User: The target is a DSBA-like thioredoxin domain-containing protein from Betaproteobacteria.

Target sequence: MKLIYVGDPMCSWCYGFGAPLDAALAEHPELPVALLLGGLRPYTAGPMPAARKAEIGGHWARVRERSGAAFAPFATHPVLSREDFIYDTEPACRAVVTARSIDQARVLPLFHAIQAAFYREGRDVTRSPVLVDIAAENGLDRAAFAAAIDSGAMRAATRRDFETASSWGIQGYPALLLERDGRLSSVTHGFVPCAALRIRLAQALTSGGA

Starting minibinder: EIPYMSMEEFERMMNKDKEEFERLLREWLRRNGYEGSEAAFRRYSYYYRVYKESGGEEFNFFAY

The two are predicted to dock like this:
């Protein structure tokens, strides 16, 4: 029996979901958790129009209101304020998949570190050199990570994560699933606050089934 | 690539029955240059299903 967290490190609702998830996991320390990268907007090719950037500001405000998560000021965000910024979520997903190939214990910590780097610290987590720095800051071997992150193997593994999430019918994040006896059941689709997540997880653990 | 639909645009469709929602969604995709996009259709159909199954509780997917 294990939890499967389907997320994307550049999804603001996933960032807000960190505290609820941590609190729920603390109540169930023997329950394993696997992270699957779902891919919010991978392979985006062009810069974001100004109107879409303005909508992102509203979304961050809502996430902050519902979750209490800390955000850098939106209007002066070092990355989102750039006209040439391309909001492609694949590289950050691939960094987490790369961590999985090196040290599975570092997967969830790196996922959280990339979120904080983007949303709170204003770092460009779409760029491999930045992702290598974050990985090294979080206990992963810099040389091994740098050698792997842009490889065809890690690109293929990341695409397989996206395809797996899609094959389960997951098209939005965060999502939390319970795997029991080879069967998947849903704990949540989308953000829920801590009190609600605790109840949903307790119910899922006692009822079982798809 | 998945086109961005604003929450306001989604809200105009989300209270329709499934057949009407899917028709409106295909028209929206066509108007936005994504006619026939299976990926986009699946994402917004997923948002609809989650919304309806929740009984119209707060919907927390539209974010970057």
């Amino acid at each position: 029996m294990k939890l499967i967290y389907v997320g994307d490190p550049m999804c603001s609702w996933c960032y807000g979901f960190g505290a609820p998830l941590d609190a729920a996991l603390a109540e169930h320390p023997e329950l394993p958790v696997a992270l699957l990268l779902g891919g919010l907007r991978p392979y985006t090719a062009g810069p974001m129009p100004a109107a879409r950037k303005a909508e992102i500001g509203g979304h961050w405000a809502r996430v902050r209101e519902r979750s209490g998560a800390a955000f850098a000021p939106f209007a002066t965000h070092p990355v989102l304020s750039r006209e040439d910024f391309i909001y492609d979520t694949e590289p950050a997903c691939r960094a987490v998949v790369t961590a999985r190939s090196i040290d599975q214990a570092r997967v969830l910590p790196l996922f959280h570190a990339i979120q904080a780097a983007f949303y709170r610290e204003g770092r460009d987590v779409t760029r491999s050199p930045v992702l290598v720095d974050i990985a090294a800051e979080n206990g992963l071997d810099r040389a091994a990570f740098a050698a792997a992150i842009d490889s065809g193997a890690m690109r293929a593994a990341t695409r397989r994560d996206f395809e797996t999430a899609s094959s389960w019918g997951i098209q939005g994040y965060p999502a939390l699933l319970l795997e029991r006896d080879g069967r998947l059941s849903s704990v949540t689709h989308g953000f829920v606050p801590c009190a609600a997540l605790r109840i949903r997880l307790a119910q899922a653990l006692t009822s079982g089934g798809a | 690539e998945i086109p961005y639909m604003s929450m306001e645009e989604f809200e105009r469709m989300m209270n329709k029955d499934k057949e009407e929602f899917e028709r409106l969604l295909r028209e929206w995709l066509r108007r936005n240059g994504y006619e026939g996009s299976e990926a986009a259709f699946r994402r917004y159909s997923y948002y609809y299903r989650v919304y309806k199954e929740s009984g119209g509780e707060e919907f927390n997917f539209f974010a970057y």

Model: All structures here are computer models, and every effect on binding is predicted from them rather than measured.

User: What does P3→A + R43→F do to the binder?

Model: The predicted effect is strongly negative. Binder P3 only grazes target R41, but R43, in helix 3, hydrogen-bonds to the target backbone at G39, L40 and Q171. Phenylalanine cannot make those bonds, a possible reason why no reliable pose emerges, though the substitutions are not separated.

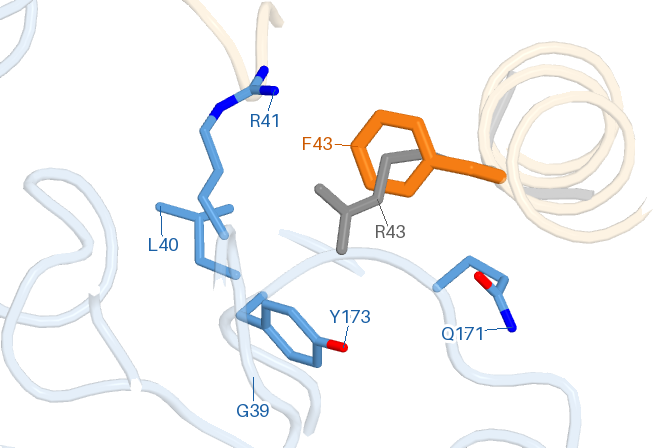
R43→F laid onto the earlier pose near target G39, L40, R41 and Q171, with the old side chain gray, the new one orange and target residues blue. Dashes in these pictures mark polar contacts in a single prediction; the description keeps to bonds found in a majority of the models.

User: And R43→Y alone?

Model: It is expected to hurt badly, leaving the binder without a dependable pose. Despite the like charge of nearby target R41, arginine seems well suited here, probably because it can donate hydrogen bonds to several backbone carbonyls in a way tyrosine cannot.

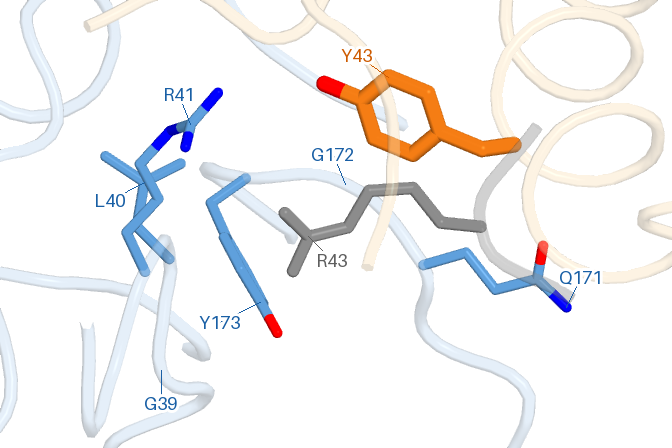
R43→Y near target G39, L40, R41 and Q171.

User: What about Y47→F?

Model: The calculation disfavors it. Both rings, in helix 3, merely brush target Q171 and G172, so the contacts do not explain the cost of removing the hydroxyl.

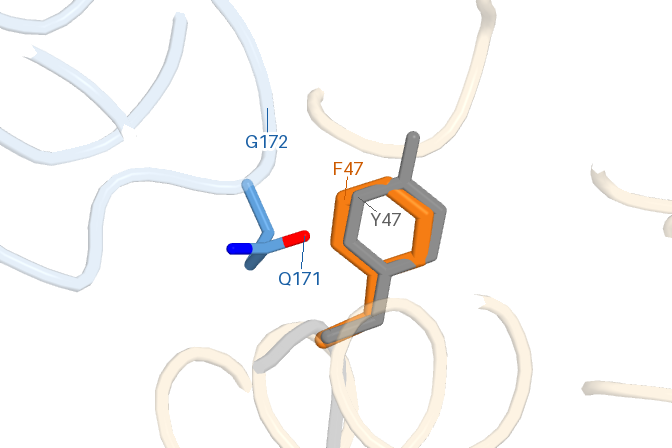
Y47→F beside target Q171 and G172.

User: How does S6→N + R43→Y fare?

Model: It is predicted to diminish binding sharply, with no trustworthy pose. Binder loop residue S6 has only a glancing contact with target E55. R43→Y does similar damage alone, so this trial says little about asparagine.

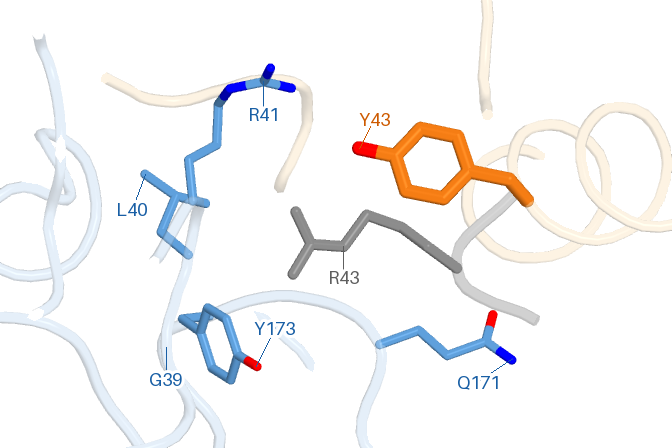
R43→Y near target G39, L40, R41 and Q171.

User: What happens with R43→H + E58→D?

Model: The pair is computed to be highly unfavorable, and its placement is uncertain. Histidine may be too short for R43's backbone bonds, while aspartate could weaken the salt bridge from binder loop residue E58 to target R66. Either could contribute.

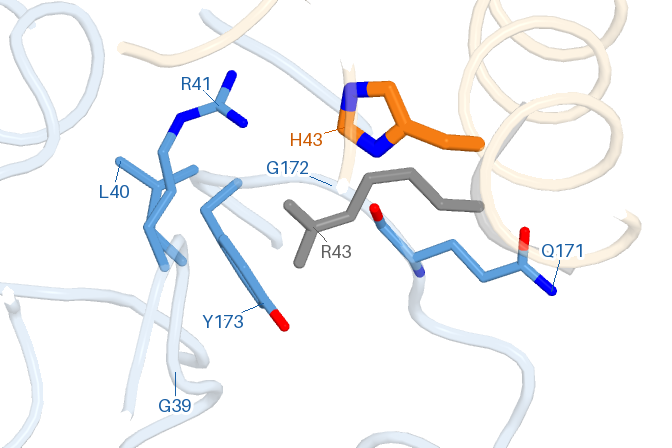
R43→H near target G39, L40, R41 and Q171.

User: And Y44→L + Y46→I?

Model: The predicted effect is large and negative, with no convincing pose. In helix 3, binder Y44 makes no lasting target contact, whereas Y46 lies against target G169 through G172 and hydrogen-bonds to H189. Isoleucine lacks that flat ring and hydroxyl, although Y44→L might also disturb the binder's fold.

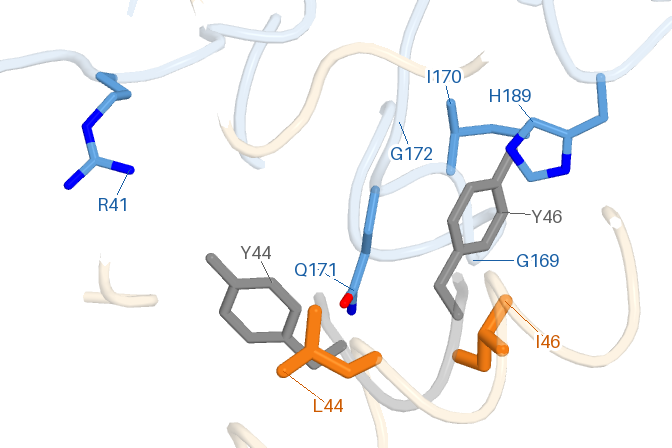
Y44→L + Y46→I near target R41, G169 through G172 and H189.

User: What does Y46→Q + F62→M give?

Model: It is expected to hurt. Binder Q46 only skims target Q171, giving up tyrosine's packing and bond to H189. In the binder's terminal loop, M62 rests on target L40, where F62 had a backbone bond to H59. The pose shifts, bringing new contacts near the binder's N-terminus but breaking the bonds from R43 to target L40 and E58 to target R66.

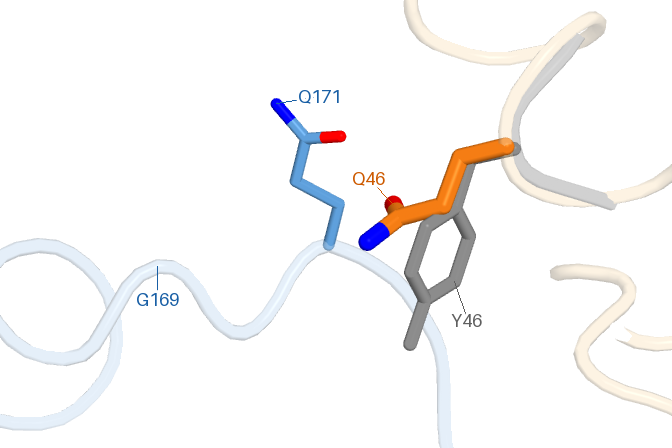
Y46→Q near target G169 and Q171, with the old binder laid onto the new pose.

User: How about R42→E + N60→Y?

Model: The calculation strongly disfavors it and finds no reliable pose. Binder R42, in helix 3, hydrogen-bonds to target S166, while loop residue N60 sits against target W13 and F191 and bonds to the latter's backbone. The charge reversal, the bulky ring or both could be responsible.

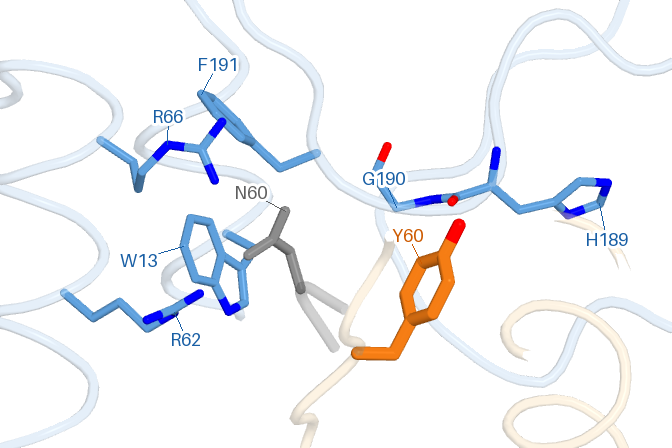
N60→Y laid onto the earlier pose near target W13, R62, R66 and F191.

User: And R42→S + F62→Y?

Model: This is predicted to diminish binding. Binder S42 exchanges the bonds to target S166 for bonds to Q171. Y62 loses the backbone bond to target H59 and makes only faint contact there and at W13. Binder Y64 also slips off target M48.

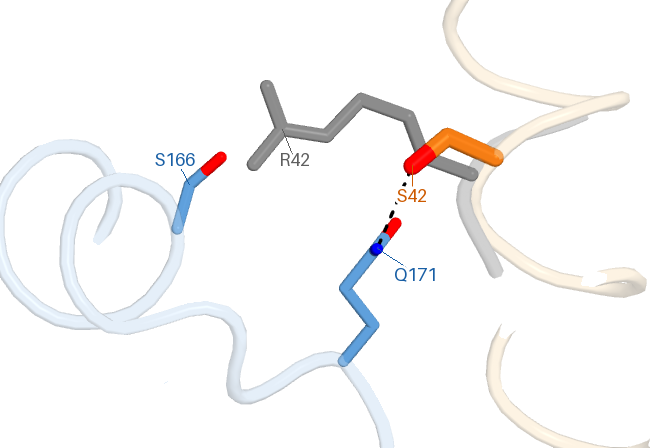
R42→S beside target S166 and Q171.

User: What about R42→S + F62→W?

Model: It is computed to be unfavorable. Binder W62 packs against and hydrogen-bonds to target H59, but S42 loses S166 and scarcely reaches Q171. Binder R43 and A63 lose their packing on target Q171 and W13, respectively. Serine is common to both trials, but is never tested alone.

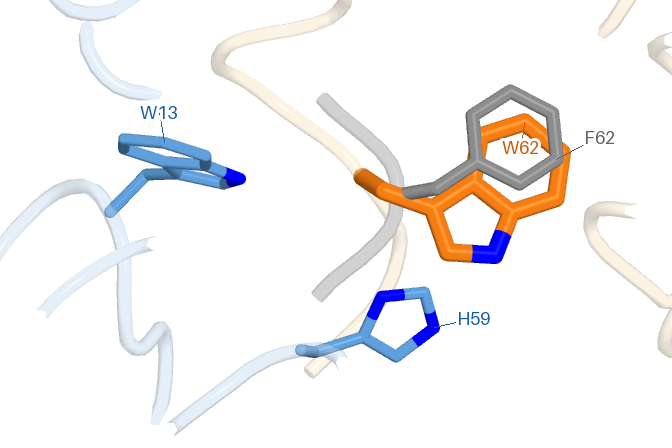
F62→W beside target W13 and H59.

User: What does R42→K + A63→E do?

Model: The predicted effect is positive, and both substitutions enter the baseline. Binder K42 keeps a positive charge and leans on target Q171 instead of bonding to S166. In the terminal loop, E63 replaces alanine's packing on target W13 and H59 with light contacts to those residues, S12 and L40. Binder N60 gains a backbone bond to target W13. Which substitution helps is unresolved.

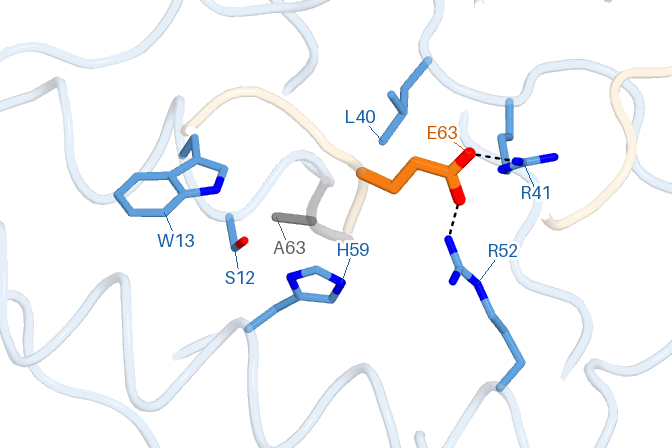
A63→E among target S12, W13, L40, R41 and H59.

User: And N60→I on that baseline?

Model: It is expected to hurt severely. Like asparagine, isoleucine packs against target W13 and F191 and bonds to W13 through its own backbone, so the contacts leave the drop unexplained.

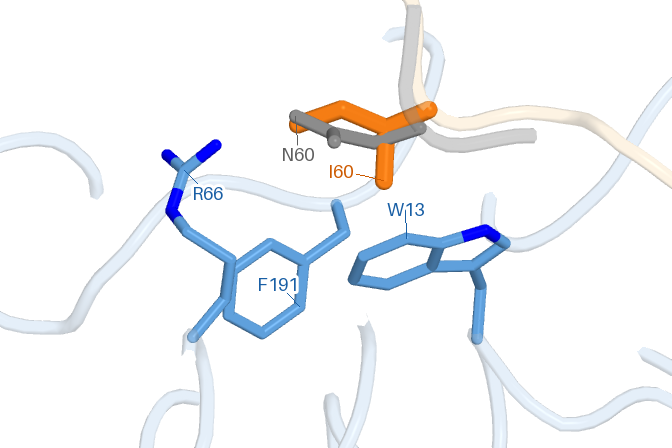
N60→I near target W13, R66 and F191.

User: How does F62→P fare?

Model: The predicted effect is essentially neutral, so the baseline stays. Binder position 62 trades packing on target H59 for packing on C11, and R43 regains a bond to the target backbone at G39. An aromatic ring appears dispensable here.

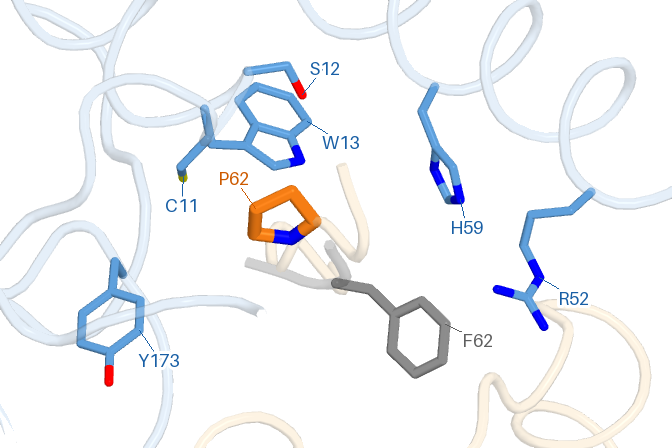
F62→P near target C11, W13 and H59.

User: What about S54→T?

Model: The calculation favors it, and it joins the baseline. Neither residue, in helix 3, holds a steady target contact, so the benefit is presumably indirect. Binder F61 gains packing on target G172 and Y173, and R43 bonds to target G39, although Y64 loses its bond to target R41.

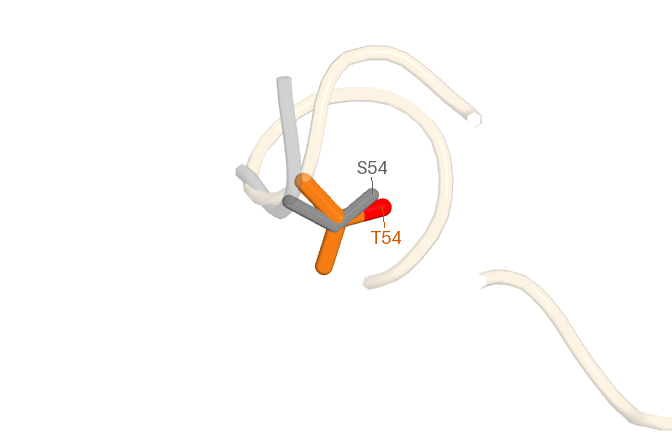
S54→T, with no target residue close enough to draw.

User: And F59→D + F62→P?

Model: The pair is predicted to boost binding and is carried forward. Binder loop residue F59 hardly touches target R62, whereas D59 forms salt bridges with target R62 and R66, packs on W13 and pairs backbones with F191. Binder P62 turns faint contacts into backbone bonds to target W13 and H59. Binder E58 gains bonds to target T188 and H189, while N60 loses its hold on target W13, R66 and F191. Proline alone is neutral on an earlier baseline, hinting that charge pairing matters, but aspartate is not isolated.

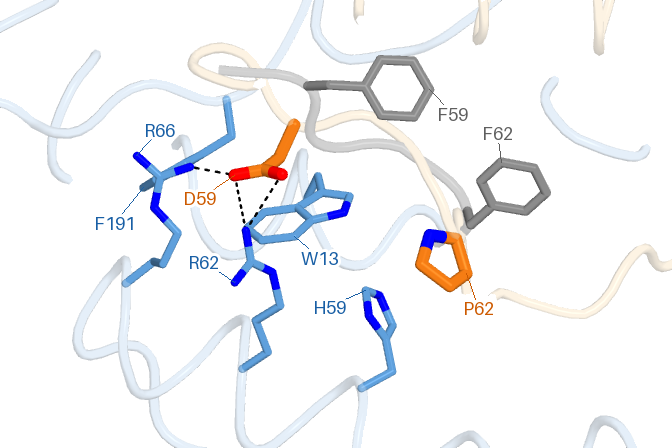
F59→D + F62→P near target W13, H59, R62, R66 and F191.

User: What does E58→A + N60→I do?

Model: It is computed to be favorable and becomes the baseline. Binder A58 gives up bonds to target T188 and H189 and a salt bridge with R200, keeping only packing on G190. Binder I60 swaps a bond to the target's H189 backbone for packing on G172, Y173 and G190. Isoleucine now occupies a different site than when it is strongly disfavored, which may explain the contrast, though alanine's share is unknown.

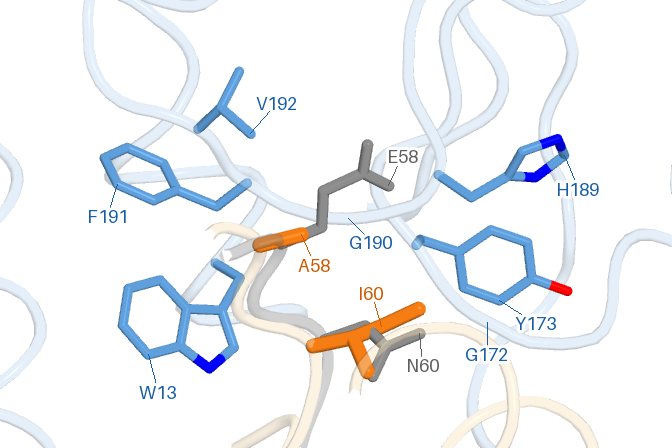
E58→A + N60→I near target G172, Y173, H189, G190 and V192.

User: Which design is best overall, and what does this target want?

Model: The best carries R42→K + S54→T + E58→A + F59→D + N60→I + F62→P + A63→E. The calculation favors it greatly over the start and models its interface with confidence.

Final sequence: EIPYMSMEEFERMMNKDKEEFERLLREWLRRNGYEGSEAAFKRYSYYYRVYKETGGEADIFPEY

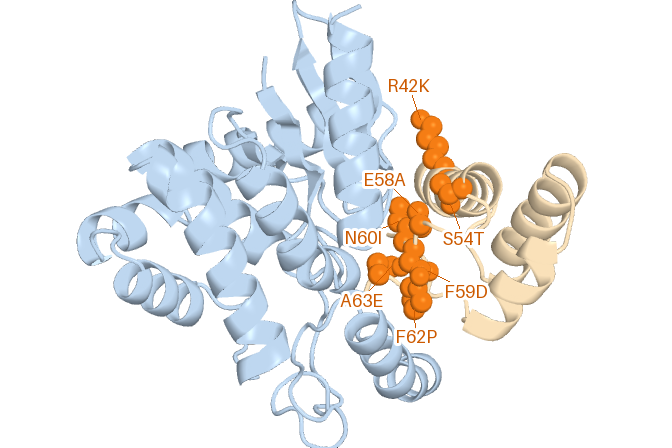
The final complex, with the target pale blue, the binder pale orange and side chains that differ from the start as orange spheres.

The predictions favor arginine at binder position 43 for bonding to the target backbone at L40 and Q171, and tyrosine at 46 for covering target I170 through G172 and bonding to H189. Lysine at 42, tyrosine at 47 and threonine at 54 accompany these in helix 3.

In the binder's terminal loop, they favor acidic D59 facing target R62 and R66, and acidic E63, which in the final model pairs with target R41. A small A58, hydrophobic I60 and P62 fit this arrangement, although their support comes from combined substitutions. Binder Y4 and Y64, never varied, pack around target M48.

The calculations argue against rings at 43, replacing Y46 or removing Y47's hydroxyl, and less certainly against serine or glutamate at 42. Isoleucine at 60 is best avoided without the accompanying loop substitutions.